Nanobody mutations against a Mycolicibacterium HNH endonuclease signature motif containing protein

Target: MKSTGFPPLVRTLIYERAAGRCERCDEWASDVELHHRRPRGAGGSRRDDTNVPSNGVALCAACHRTVESHRSKAFDDGWLVRQSQSPKDIPVYRRGEWVLLDDEGFMRFVEVEAS

Starting nanobody, numbered sequentially: QVQLVESGGGSVQAGGSLRLSCAASGNPLTNYVVGWFRQAPGKEREGVAALATLLGRTYYADSVKGRFTVSLDNAKNTVYLQMNSLKPEDTALYYCAAYNLDDDDGGRFSWDDAYWGQGTQVTVSA

A model of the two together, with the target as the first chain:
Amino acid sequence: MKSTGFPPLVRTLIYERAAGRCERCDEWASDVELHHRRPRGAGGSRRDDTNVPSNGVALCAACHRTVESHRSKAFDDGWLVRQSQSPKDIPVYRRGEWVLLDDEGFMRFVEVEAS
Amino acid sequence: QVQLVESGGGSVQAGGSLRLSCAASGNPLTNYVVGWFRQAPGKEREGVAALATLLGRTYYADSVKGRFTVSLDNAKNTVYLQMNSLKPEDTALYYCAAYNLDDDDGGRFSWDDAYWGQGTQVTVSA
Repeated sequence: MKSTGFPPLVRTLIYERAAGRCERCDEWASDVELHHRRPRGAGGSRRDDTNVPSNGVALCAACHRTVESHRSKAFDDGWLVRQSQSPKDIPVYRRGEWVLLDDEGFMRFVEVEAS
Repeated sequence: QVQLVESGGGSVQAGGSLRLSCAASGNPLTNYVVGWFRQAPGKEREGVAALATLLGRTYYADSVKGRFTVSLDNAKNTVYLQMNSLKPEDTALYYCAAYNLDDDDGGRFSWDDAYWGQGTQVTVSA
């Protein structure tokens, strides 16, 4: 049974980055799920950057539902990444700051131009 | 398979300091998220600090940021919560909890599935 597709080390790096809190709302949650920012699609994905830390985020169940049900906003905020994009290049509005996530489980703060 | 025992609680006057210990036995805390929680009478349990043991990342609730520090001593398999500048509103029963990231349920994490200690009381008088 494949529930996430992230390998164990990648899941560890994402959880370490999240430290027991939702990465979107920053609340201490009793239930935190891993979300692929760029969806895997039907039949899975062979791309090298599908199951890496830059494409994974830890979300509470409520935020996970919000991202999936409000897709336009989620793309604007970087919680969803389009198939034509690389997750490491798309900022995400994480815990009140714009950040770029890298493939080693770290991040850096960035400025996002107003549009 | 981890058992947690908190210690170091007690009574202090406001402005004082205490250091809580969360001693783990059974397995090393090599790939865990360890959280400190507190519950005051009549209130819900709340998270105050966390430490991810692999890379040493720490997080603090806004109410304790700058006053509390969490750390790990790998040799003693013990996580500490150093509490400085204590206030009466810090009075609570303090728990530690540890979640083994190697045992995640296919990418889900829940504090309900963590190992929990029995708690240690902290009382801060005005």

All structures here are computed, and every outcome is a prediction drawn from them rather than a measurement.

Design 1. Q: In CDR2, L54 packs against target E16 and hydrogen-bonds to it through its backbone. What does L54D do? A: It brings a large predicted loss, so the starting design remains the incumbent, the best so far. No reliable pose emerges, probably because aspartate puts a negative charge beside the glutamate.

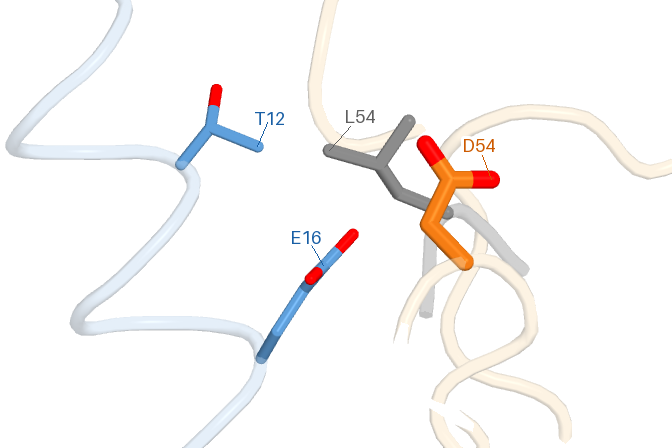
L54D near target T12 and E16, with the old side chain gray, the new one orange and target residues blue. Each close-up shows one of several predicted models, with close polar atoms joined by dashes; the text follows the consensus of the predictions, so the two can differ.

Design 2. Q: Neighboring L55 makes the same kinds of contact with target E16. How does L55E fare? A: The result is a predicted loss. The pose is again uncertain, and repulsion from E16 is a plausible cause.

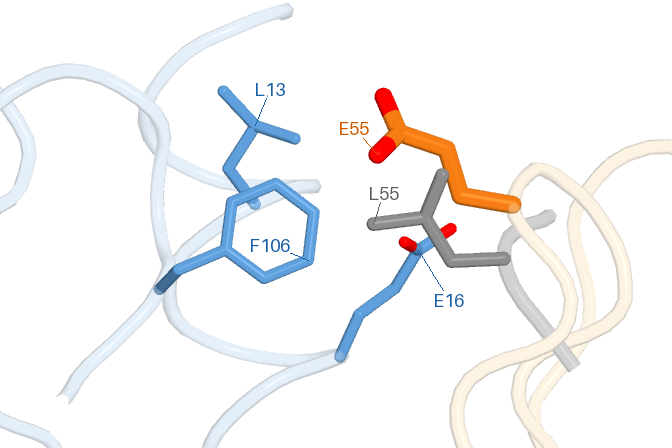
L55E with target L13, E16 and F106.

Design 3. Q: In CDR3, F109 rests on target Y15 and G20 and forms a backbone-to-backbone hydrogen bond with V32. What follows from F109E? A: A large loss is predicted. The model cannot place the binder with confidence, suggesting that a charge is a poor substitute for the ring's nonpolar packing.

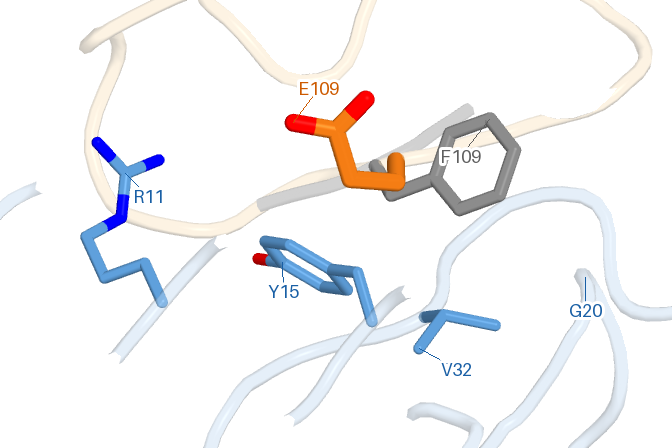
F109E with target R11, Y15, G20 and V32.

Design 4. Q: D105 in CDR3 has no steady contact with the target. What does D105S do? A: It gives a large predicted gain and becomes the incumbent. S105 makes no steady contact either, but binder F109 and W111 now pack on target A29, and W111 adds a backbone bond to it. Binder D104 stops packing on target R11 and Y15, and binder R108 loses its bond to Y15. The benefit seems indirect, perhaps from the loop resettling or from one less negative charge near an acidic surface.

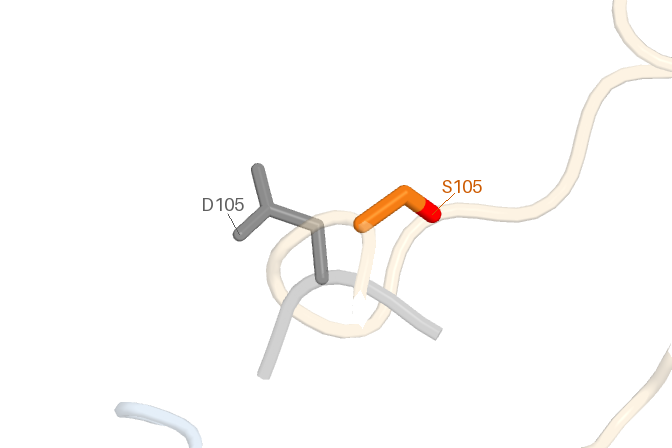
D105S, with no target residue close enough to draw.

Design 5. Q: In CDR3, L101 touches target Y15, while F109 touches Y15, G20, A29 and V32. What if L101E and F109E come together? A: The pair produces a large predicted loss, with no dependable pose. F109E was already costly alone, so the share due to L101E is unknown.

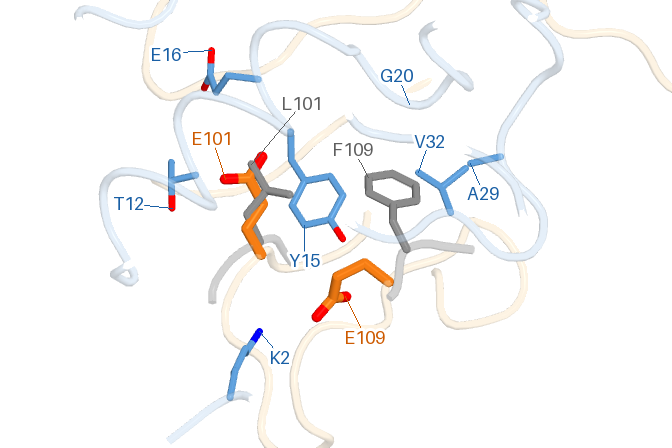
L101E and F109E laid onto the earlier design's pose, with target residues including T12, Y15, G20 and V32.

Design 6. Q: A52 in CDR2 packs against target E16. How does A52S compare? A: This mutation causes a large predicted loss. Serine adds only a hydroxyl, and without a trustworthy pose there are no contacts to explain the drop.

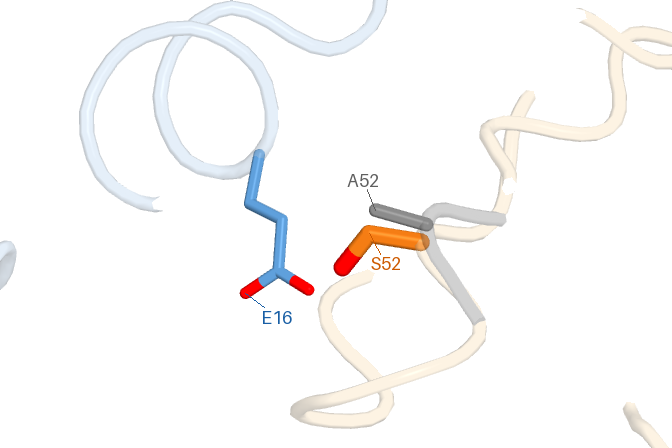
A52S with target E16.

Design 7. Q: S110 in CDR3 lies against target S30 and hydrogen-bonds to its backbone. What comes of S110T? A: The predicted loss is large. T110 keeps the bond and binder L101 reaches target T12, but binder R108 stops packing on target E33, F109 leaves A29, and W111 loses its bond to A29. The extra methyl may push the loop out of place.

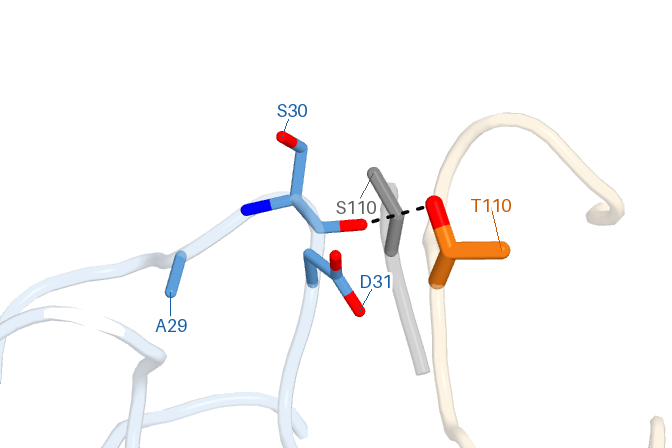
S110T with target A29, S30 and D31.

Design 8. Q: N31 in CDR1 only grazes target T12. What does N31T change? A: A predicted gain makes this the incumbent, now carrying D105S and N31T. T31 has no steady contact here, but binder G56 gains a backbone bond to target E16 and binder L101 packs on T12. A small shift in the neighboring loops may be responsible.

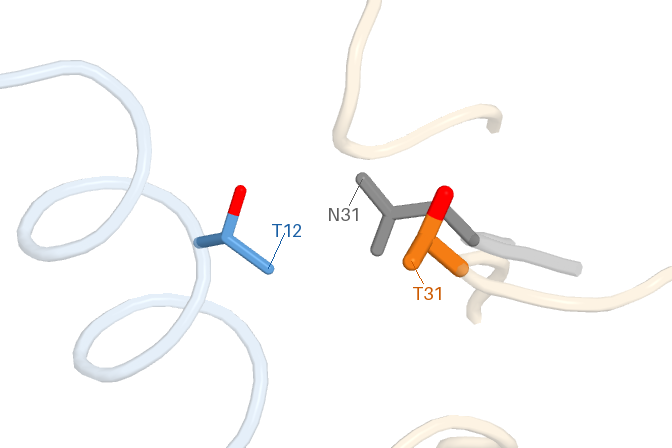
N31T with target T12.

Design 9. Q: Y59 in CDR2 packs on target R21 and W28, and L101 on target T12, Y15 and E16. How do Y59N and L101A fare together? A: They give a large predicted loss. N59 hydrogen-bonds to R21 but leaves W28, as does binder W111, and A101 no longer reaches E16. New contacts elsewhere apparently cannot offset the lost packing, though neither mutation can be singled out.

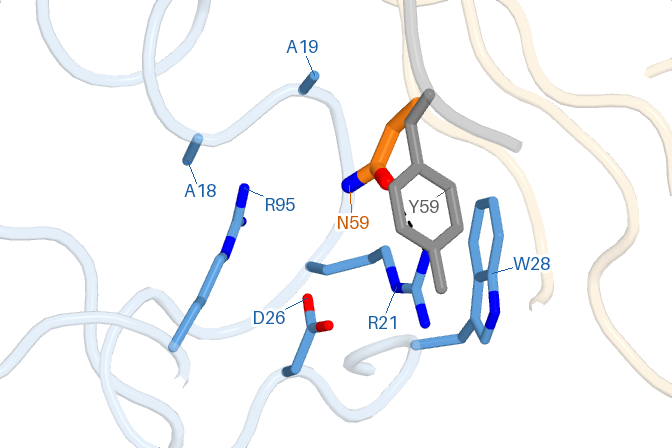
Y59N with target residues including R21, D26 and W28.

Design 10. Q: D104 in CDR3 forms a salt bridge with target R11. What is the effect of D104Y? A: The prediction is essentially unchanged, and the incumbent stays. Y104 hydrogen-bonds to R11 and packs against it, which seems a fair exchange for the salt bridge.

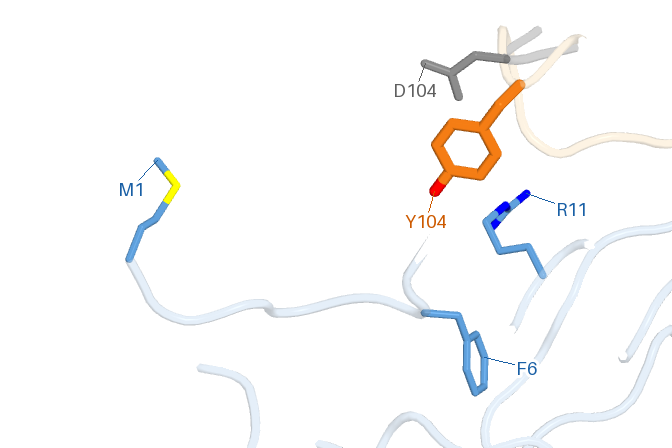
D104Y with target M1, F6 and R11.

Design 11. Q: F109 packs on target Y15, G20 and A29 and bonds to the V32 backbone. What happens with F109Y? A: A large predicted loss follows. Y109 keeps Y15 and the V32 bond but leaves G20 and A29, and binder W111 loses its bond to A29, while R108 regains one to Y15. Accommodating the hydroxyl probably shifts the loop away from A29.

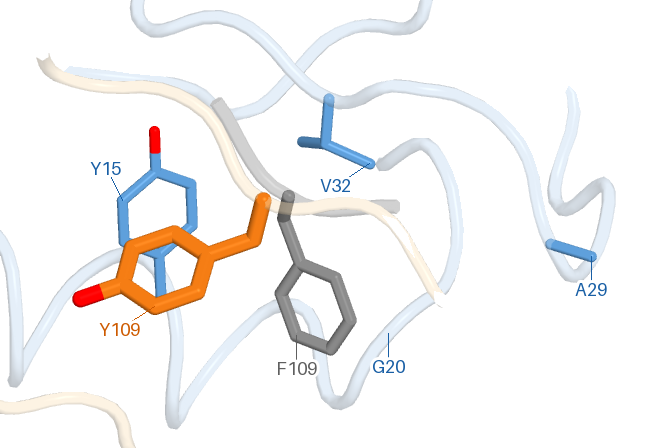
F109Y with target Y15, G20, A29 and V32.

Design 12. Q: S110 touches target S30 and bonds to its backbone. How does S110F do? A: The design suffers a large predicted loss. F110 leaves S30 for target Y15, A18, G20, R21, A29 and V32, while binder G56 and G107 lose their bonds to target E16 and Y15, respectively. The bulky ring appears to rearrange the interface, so touching more residues need not mean a better fit.

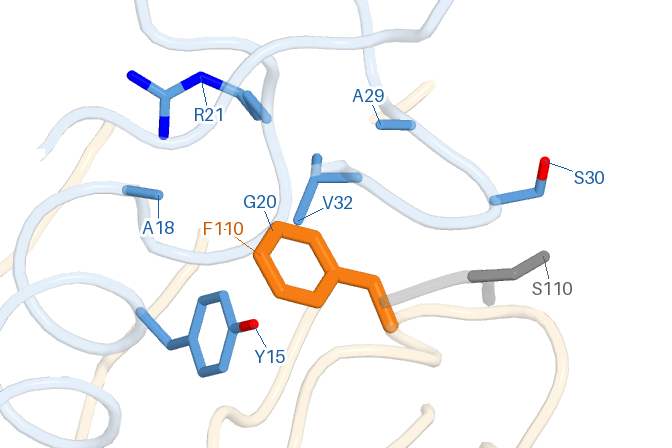
S110F with target Y15, A18, G20, R21, A29, S30 and V32.

Design 13. Q: W111 in CDR3 packs on target G20, W28 and A29 and hydrogen-bonds to the backbones of G20 and A29. What does W111I do? A: It leads to a large predicted loss. I111 touches only target S30, and binder F109 also leaves A29. Isoleucine lacks the indole's broad face and its hydrogen-bond donor, both of which likely matter here.

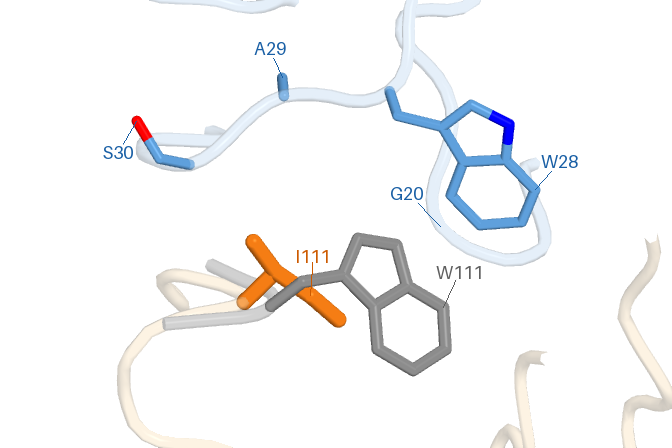
W111I with target G20, W28, A29 and S30.

Design 14. Q: L54 contacts target E16, and W111 contacts target G20, W28 and A29. What comes of L54R with W111H? A: The outcome is a large predicted loss, with no clear pose. Arginine could in principle pair with E16, and histidine covers less surface than tryptophan, but their separate effects cannot be read here.

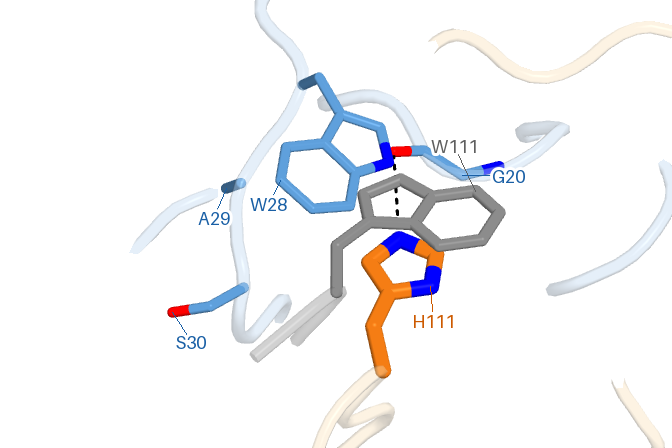
W111H with target G20, W28, A29 and S30.

Design 15. Q: P28 in CDR1 has no steady target contact, while R57 in CDR2 packs on target R17 and bonds to the G105 backbone. How do P28T and R57F fare? A: Together they yield a predicted gain, and both join the incumbent. T28 stays out of steady contact, whereas F57 packs on target E16, R17, F106 and M107. Binder L55 adds target L13 and G105, though binder G56 loses its bond to E16. Nonpolar packing and one less positive charge beside R17 may help, but neither mutation is tested alone.

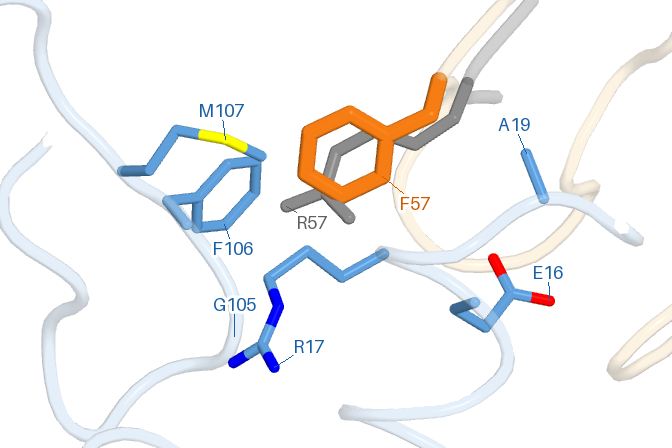
R57F with target E16, R17, A19, G105, F106 and M107.

Design 16. Q: G56 in CDR2 just brushes target E16. What does G56S do? A: There is no appreciable predicted change, so G56 stays. Serine also only skims E16, suggesting that a small side chain has little to do here.

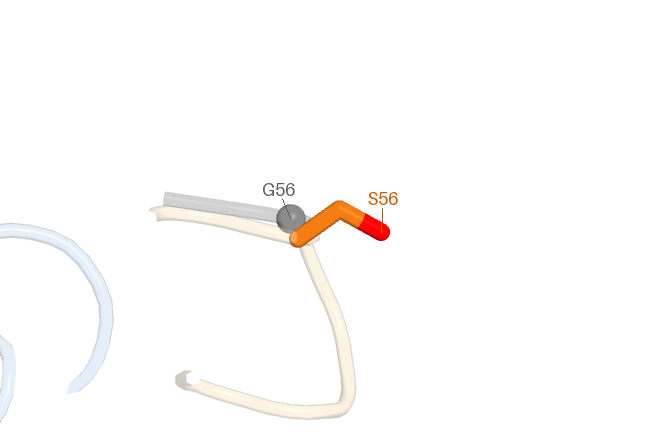
G56S, with no target residue near enough to show.

Design 17. Q: A52 packs on target E16, and F109 contacts target Y15, G20, A29 and V32. What happens when A52S and F109Y are combined? A: The combination is a predicted loss. S52 hydrogen-bonds to E16, and Y109 to the backbones of target G20 and R21, so both hydroxyls can find partners. However, binder residues 109 and 111 lose target A29, and L101 leaves T12, which may outweigh the new bonds. The drop is milder than for either mutation alone, though those were made on earlier incumbents.

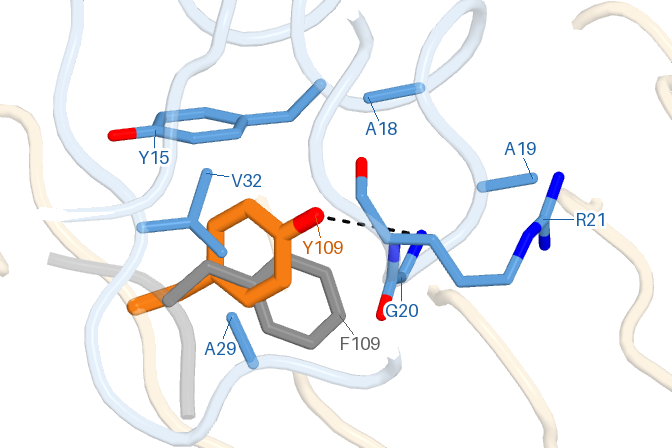
F109Y with target residues including Y15, G20, R21, A29 and V32.

The best design overall is design 15, which carries P28T, N31T, R57F and D105S. It has a confidently modelled interface and is a large predicted gain over the start.

Final sequence: QVQLVESGGGSVQAGGSLRLSCAASGNTLTTYVVGWFRQAPGKEREGVAALATLLGFTYYADSVKGRFTVSLDNAKNTVYLQMNSLKPEDTALYYCAAYNLDDDSGGRFSWDDAYWGQGTQVTVSA

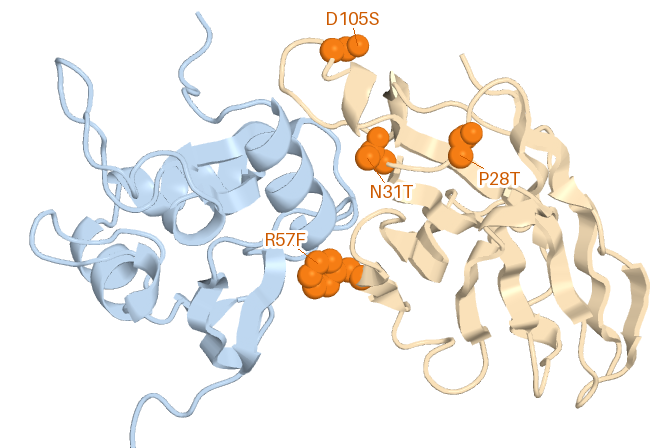
The final complex, with the target pale blue, the binder pale orange and side chains that differ from the start as orange spheres.

What does this target want from a binder? In CDR3, the predictions favor phenylalanine at 109, a small serine at 110 and tryptophan at 111. These cover target Y15, G20 and W28 and hydrogen-bond to the backbone at A29, S30 and V32. Serine is preferred to aspartate at binder position 105, while 104 accepts aspartate or tyrosine against target R11. Binder R108, never varied, forms salt bridges with target D31 and E33.

In CDR2, the predictions favor alanine at 52 and leucines at 54 and 55 around target E16. With less certainty, they favor F57 against target R17, F106 and M107, along with the packing of binder Y59 and, in CDR3, L101. In CDR1, threonine is preferred at 31, near target T12.

The changes to avoid are acidic side chains beside target E16, a charge or hydroxyl at binder position 109, extra bulk at 110 and a smaller side chain at 111.